The target was YghW, an uncharacterized protein from Escherichia coli O6:H1.

Target sequence: MNNHFGKGLMAGLKATHADSAVNVTKFCADYKRGFVLGYSHRMYEKTGDRQLSAWEAGILTRRYGLDKEMVMDFFRENNSCSTLRFFMAGYRLEN

Starting minibinder sequence: SEALRYARRAVFEAVEAAVERAVEEDFSKRETFEAVMEAIDRVGRREMARLPEIAPPGGEAEMARAIRFAVGLTRLLYERMAQELLNQ

Folding the sequences together gives this model.
Amino acid sequence: MNNHFGKGLMAGLKATHADSAVNVTKFCADYKRGFVLGYSHRMYEKTGDRQLSAWEAGILTRRYGLDKEMVMDFFRENNSCSTLRFFMAGYRLEN
Amino acid sequence: SEALRYARRAVFEAVEAAVERAVEEDFSKRETFEAVMEAIDRVGRREMARLPEIAPPGGEAEMARAIRFAVGLTRLLYERMAQELLNQ
Repeated sequence: MNNHFGKGLMAGLKATHADSAVNVTKFCADYKRGFVLGYSHRMYEKTGDRQLSAWEAGILTRRYGLDKEMVMDFFRENNSCSTLRFFMAGYRLEN
Repeated sequence: SEALRYARRAVFEAVEAAVERAVEEDFSKRETFEAVMEAIDRVGRREMARLPEIAPPGGEAEMARAIRFAVGLTRLLYERMAQELLNQ
């Protein structure tokens, strides 16, 4: 089984709470990116709130040490930057 | 609304099933994204074909809008992620 992105995505889609990864160094970047995307989708399904979903994605991107430039464009919409602003707010607040 | 909650749930379940299959069959990253995008479009078509069954009386137009909205927003989430991942 080599689909670490798919495994991460599945874990994020099924997560009831964003976990602090205890041994974060053991997760590869593909798994972490999948998890962020899946959890963001679950937050959207649960709440209907795309801004909150983007904010959570920003928190996890910072927490997992992912390159924000590789994730931030995921939340760009048409001519609006509001979703991206929420992503960056979450990213900045997570230390 | 009830229509929006239904539509979001239907799309979420379709994506979840597609990802489960992609993991089980050891899809590549690209194949996983393609399967997810196809699942989003397919569930949209399926639910639109079922409007008389899933909408309350007099509510078919509202349900159709909710399905289109949930499909569209979900596609935007995954479509941008696919572009970023495929460029790596």

The site was largely helical. It offered nonpolar side chains (F5, L9, M10, L13, L37 and F74), the rings of H41 and Y44, and charged groups including K14, R42, E45, R50 and D73. The binder met it mainly through helices 1 and 3, with help from helix 2 and the preceding loop. Nothing was measured: all structures and outcomes were computed predictions. Each mutant was made from, and compared with, the best design up to that point, called the working design.

## Mutant 1: positions 19, 32 and 80

Following V to M at position 19, T to H at position 32 and R to F at position 80, the target was predicted to be bound far worse. V19 had rested against target L9, M10 and L13, while T32 and R80 had hydrogen-bonded to target N3 and the R76 backbone, respectively. The mutant could not be placed reliably, so neither its contacts nor the substitution responsible could be identified.

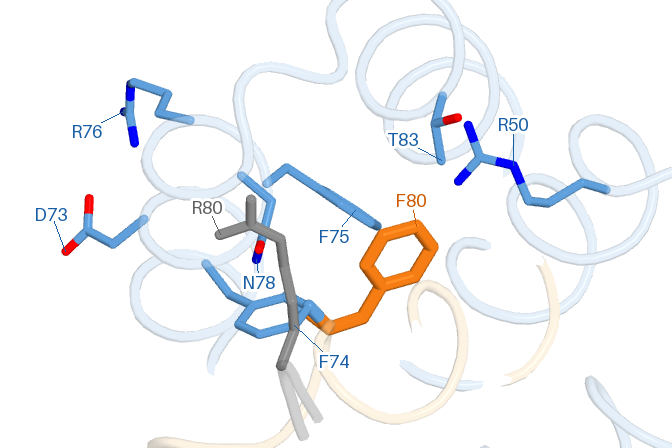
R to F at position 80, with the old side chain in gray, the new in orange, and target residues including F74 and R76 in blue. Throughout, dashed lines are the polar contacts of just the one model drawn; the text goes by what most predictions agree on, which may be fewer bonds.

## Mutant 2: position 70

The binder was changed by A to T at position 70, with essentially no net effect on predicted binding. Either side chain on helix 3 only grazed target Y44, suggesting a peripheral position. Alanine was retained.

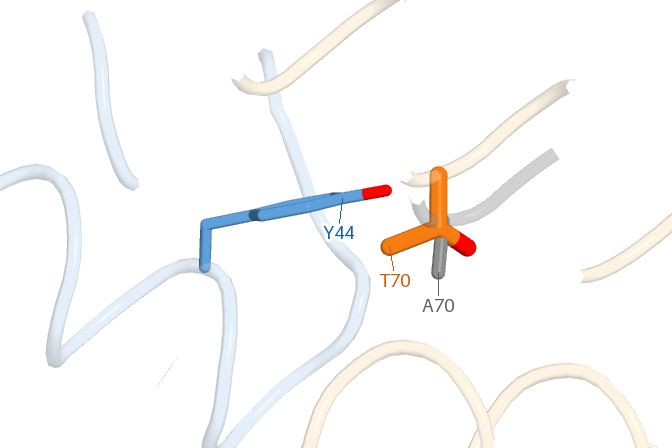
A to T at position 70, beside target Y44.

## Mutant 3: positions 12, 26 and 78

F to Y at position 12, D to Y at position 26 and Y to F at position 78 were together predicted to reduce affinity sharply. F12 had lain among target L13, H41, R42 and E45. Binder D26 had hydrogen-bonded to the target's N3 backbone, and Y78 to its H41. Phenylalanine lacks the hydroxyl for that last bond, a possible cost, but no dependable model of the complex emerged to support this.

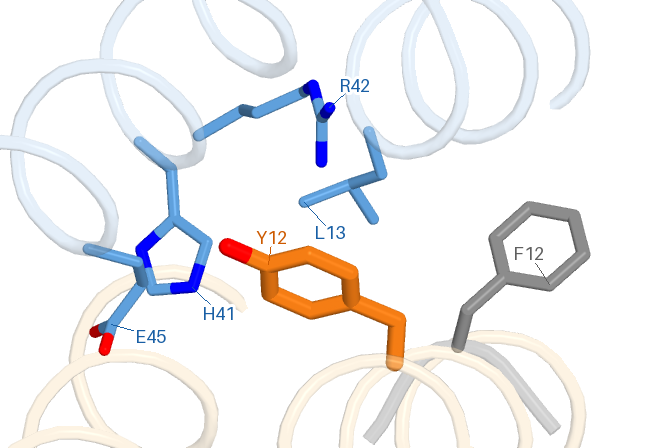
F to Y at position 12 near target L13, H41, R42 and E45, with the old binder laid onto the new pose.

## Mutant 4: position 8

Following R to V at position 8, predicted binding was far worse than that of the working design. From helix 1, arginine had hydrogen-bonded to the backbone of target Y44 and E45 and reached G48. Valine still touched Y44 and E45 but made neither bond, and target F74 changed partners along helix 3. Arginine's reach and hydrogen-bond donors probably anchored this end of the interface.

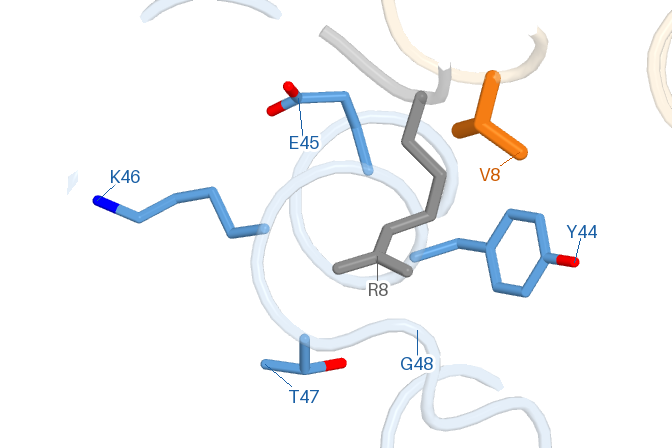
R to V at position 8, beside target Y44, E45 and G48.

## Mutant 5: position 15

The binder was changed by V to I at position 15. Computed binding stayed about the same. Valine on helix 1 had packed against target H41, whereas isoleucine merely brushed L13 and H41. The extra carbon apparently bought no useful packing, and valine stayed.

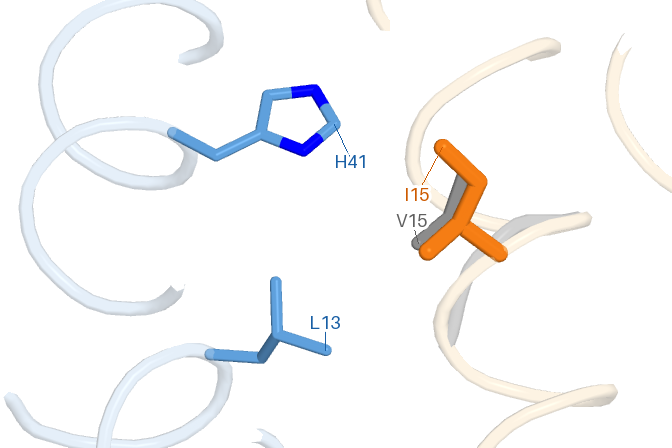
V to I at position 15, near target L13 and H41.

## Mutant 6: positions 12 and 73

F to Y at position 12 with L to V at position 73 was predicted to roughly preserve affinity. Tyrosine kept the ring's contacts and added a hydrogen bond to the backbone of target L13; valine, like leucine, lay against target Y44 and R50. Neither was adopted, but the result suggested that Y12 alone did not account for mutant 3.

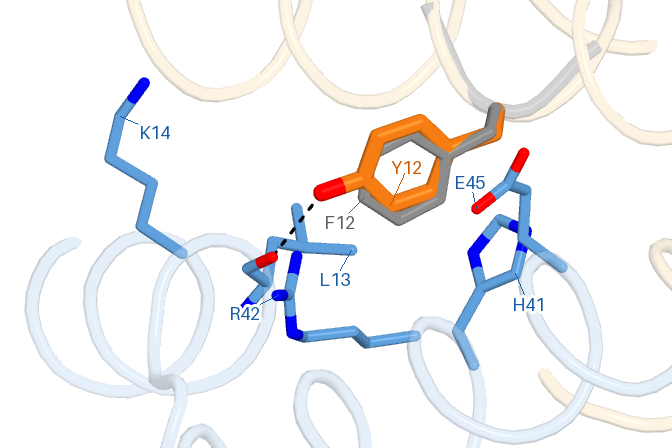
F to Y at position 12, among target L13, H41, R42 and E45.

## Mutant 7: position 73

Following L to D at position 73, the target was predicted to be bound better. Aspartate on helix 3 kept leucine's contacts with target Y44 and R50, and added a hydrogen bond to the first and a salt bridge to the second. A tyrosine hydroxyl and an arginine both make good partners for a carboxylate, which probably explained the gain. This mutant became the working design.

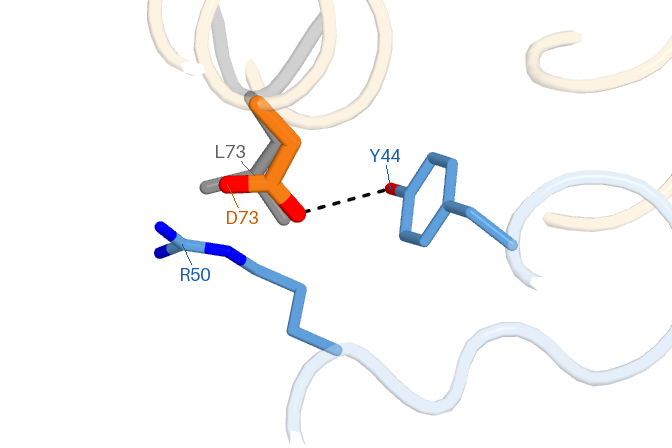
L to D at position 73, beside target Y44 and R50.

## Mutant 8: positions 29 and 32

Helix 2 was changed by K to V at position 29 and T to Q at position 32. The predicted result was enhanced binding. Valine gave up lysine's packing on target F5 and its salt bridge with D30, and only skimmed N3. Glutamine, like threonine, hydrogen-bonded to target N3. These contacts did not explain the gain, and neither substitution could be credited alone. Both were carried forward.

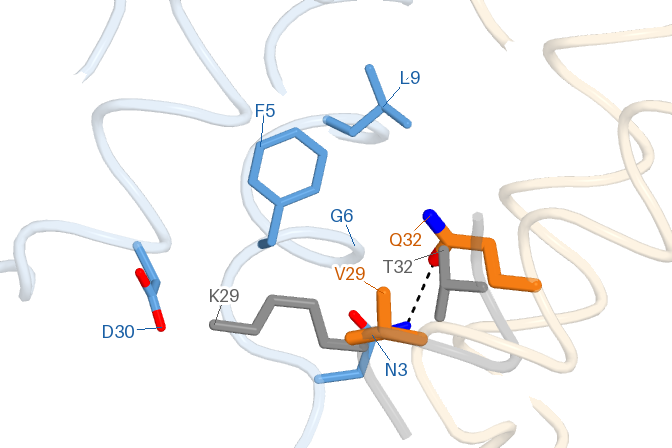
T to Q at position 32 and K to V at position 29, near target N3, F5 and D30.

## Mutant 9: positions 19, 73 and 85

Following V to W at position 19, D to W at position 73 and L to Y at position 85, modelled binding was worse. W19 additionally reached target F5 and G6, and Y85 hydrogen-bonded to target D30. W73, however, lost the polar bonds to target Y44 and R50. That loss, or the added bulk, may have outweighed the new contacts.

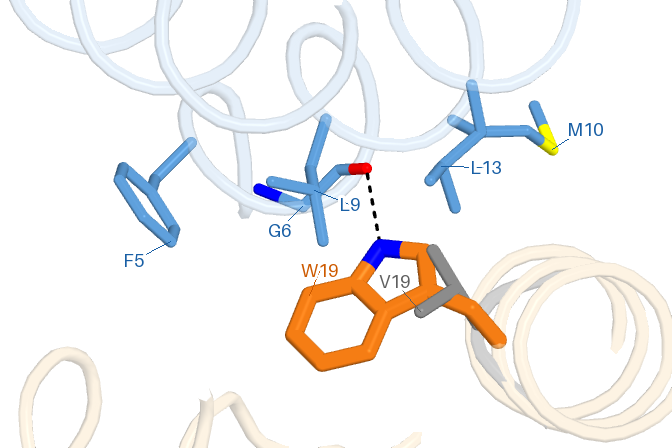
V to W at position 19, among target F5, G6, L9, M10 and L13.

## Mutant 10: positions 29 and 80

The binder was changed by V to L at position 29 and R to I at position 80. Severe impairment of binding was predicted. L29 gained contact with target F5. On helix 3, I80 touched target F74 and E77 but lacked arginine's hydrogen bond to the R76 backbone, a plausible cause that this pair did not isolate.

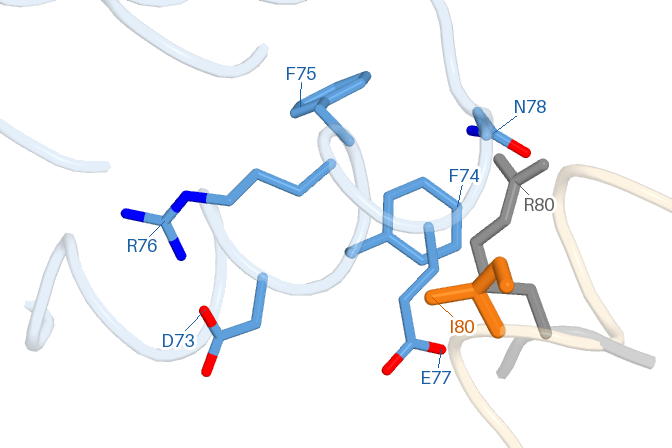
R to I at position 80, near target F74, R76 and E77.

## Mutant 11: positions 12 and 73

Compared with the working design, F to I at position 12 with D to Y at position 73 was predicted to reduce affinity greatly. I12 touched the same target residues as phenylalanine, though a branched chain might fit them less well than a flat ring. Y73 reached target N78 but forfeited the hydrogen bond to Y44 and the salt bridge to R50. Either change could have been costly.

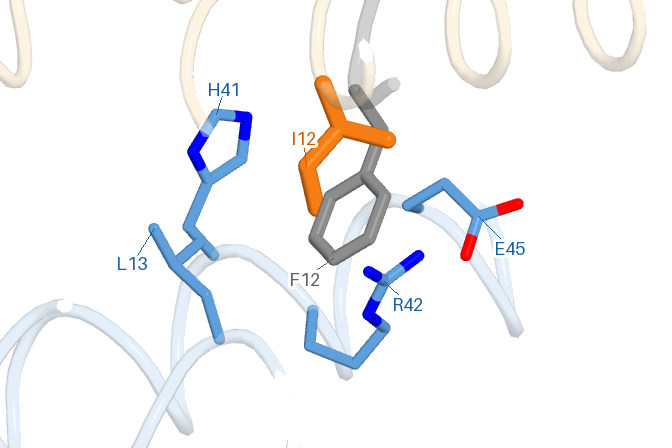
F to I at position 12, among target L13, H41, R42 and E45.

## Mutant 12: position 84

Following E to R at position 84, the target was expected to be bound about as well as before. Glutamate on helix 3 had sat near the like charge of the target's own D73. Arginine formed a salt bridge there and hydrogen-bonded to the target's E69 backbone. Losses elsewhere, including the salt bridge from binder R9 to target E45, may have offset this. The working design was unchanged.

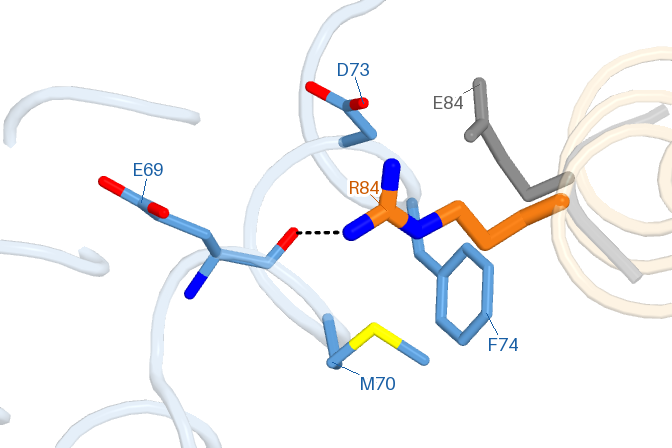
E to R at position 84, near target E69, M70, D73 and F74.

## Mutant 13: positions 26, 81 and 84

The binder was changed by D to N at position 26, M to A at position 81 and E to R at position 84. Predicted binding improved, and all three entered the working design. Loop residue 26 remained marginal, while R84 again paired with target D73. A81 kept only target F74 of methionine's partners, losing F5 and L37, and binder L77 now met L37 and F74. Since R84 alone had been neutral, the gain seemed to need at least one companion; perhaps the small alanine let helix 3 settle differently.

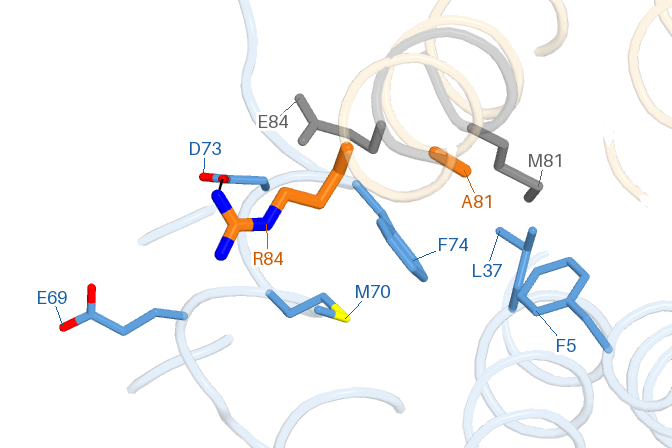
E to R at position 84 and M to A at position 81, near target F5, L37, M70, D73 and F74.

## Mutant 14: position 85

L to Y at position 85 was predicted to reduce affinity. Leucine, late in helix 3, had rested on target F5 and F74. Tyrosine kept both, reached M70 and hydrogen-bonded to D30 and R33. The added contacts did not explain the decline, although crowding or the cost of stripping water from polar groups might have contributed.

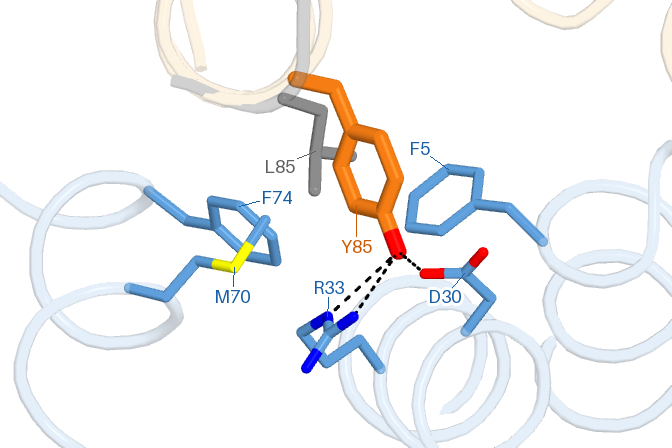
L to Y at position 85, among target F5, D30, R33, M70 and F74.

## Mutant 15: position 12

Following F to E at position 12, the target was predicted to be bound less well. Glutamate formed a salt bridge with target R42 but lost contact with L13, and binder R8 lost its bonds to the target backbone. A charge pair apparently could not replace the ring's packing.

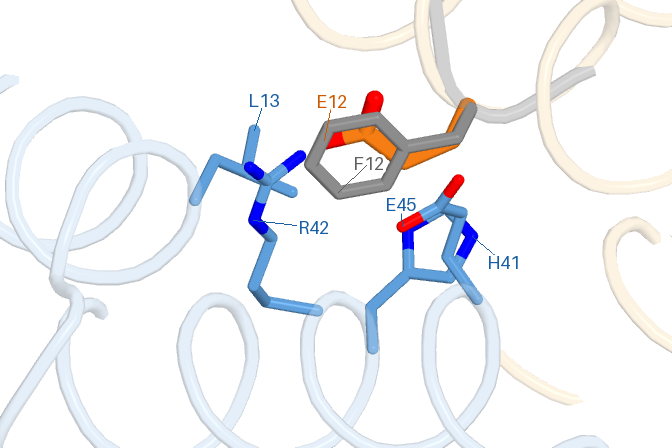
F to E at position 12, among target L13, H41, R42 and E45.

## Mutant 16: positions 8 and 78

The binder was changed by R to L at position 8 and Y to R at position 78. A large loss of predicted binding followed, and the binder's placement was too uncertain to assign contacts. Leucine could not supply R8's hydrogen bonds, and arginine put a charge where Y78 had nestled against target L9, L37 and H41. Both were plausible liabilities.

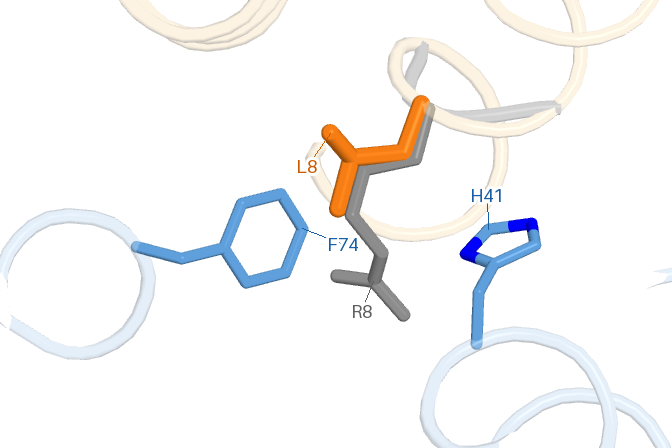
R to L at position 8, with target H41 and F74 drawn and the old binder laid onto the new pose.

## Mutant 17: positions 8, 20 and 80

R to Y at position 8, E to W at position 20 and R to E at position 80 were predicted to lower affinity steeply. Y8 hydrogen-bonded to target Y44 but lost arginine's hold on the backbone. W20 gave up the salt bridge to target K14, and E80 the hydrogen bonds to target R76 and N78. Each kept some packing, suggesting that the polar links mattered collectively.

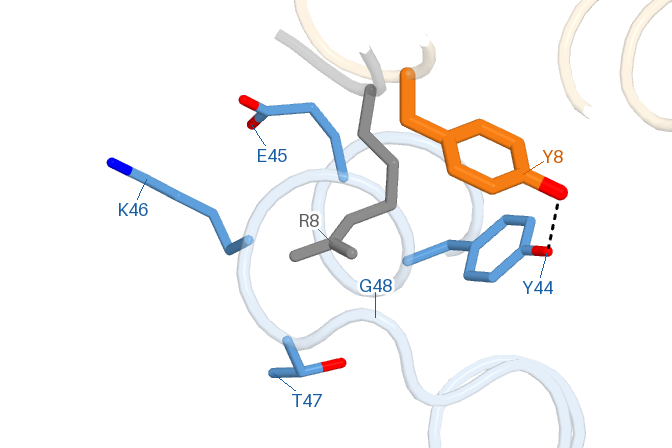
R to Y at position 8, beside target Y44, E45 and G48.

## Mutant 18: positions 12 and 84

Following F to Q at position 12 and R to M at position 84, computed binding was worse. Q12 kept the ring's neighbors and hydrogen-bonded to the backbone of target L13. M84 added contact with target V71 but lost the salt bridge to D73. The missing ring, the missing charge or both could have been responsible.

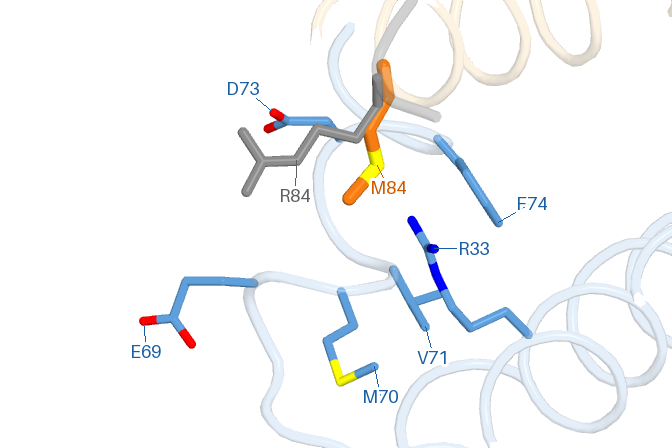
R to M at position 84, near target M70, V71, D73 and F74.

## The final design

Mutant 13 was the best overall, with a confidently modelled interface and far better predicted binding than the start. It differed from the start by N26, V29, Q32, D73, A81 and R84.

Final sequence: SEALRYARRAVFEAVEAAVERAVEENFSVREQFEAVMEAIDRVGRREMARLPEIAPPGGEAEMARAIRFAVGDTRLLYERAAQRLLNQ

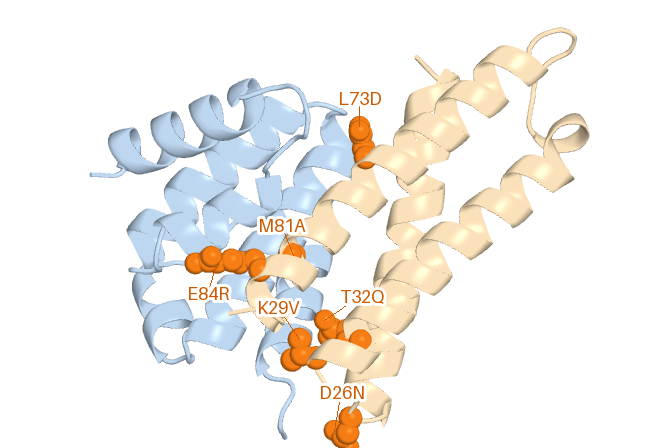
The final complex, with the target in pale blue, the binder in pale orange and the side chains that differ from the start as orange spheres.

On helix 1, the predictions favored arginine at position 8, bonded to the backbone of target Y44 and E45, and an aromatic ring at position 12 against target L13 and H41. On helix 3, they favored aspartate at position 73 beside target Y44 and R50, where the final model kept the hydrogen bond though not the salt bridge, and leucine over tyrosine at position 85.

Combined substitutions gave less direct support for keeping binder V19 and Y78 on the nonpolar surface around target L9, E20 opposite target K14, and R80 at the target's R76 backbone. Binder V29 and Q32 were favored as a pair, and R84 in company with N26 and A81. The predictions argued against removing the arginines that held the target backbone, replacing the ring at position 12 with a charge, or adding bulky aromatics merely to gain contacts.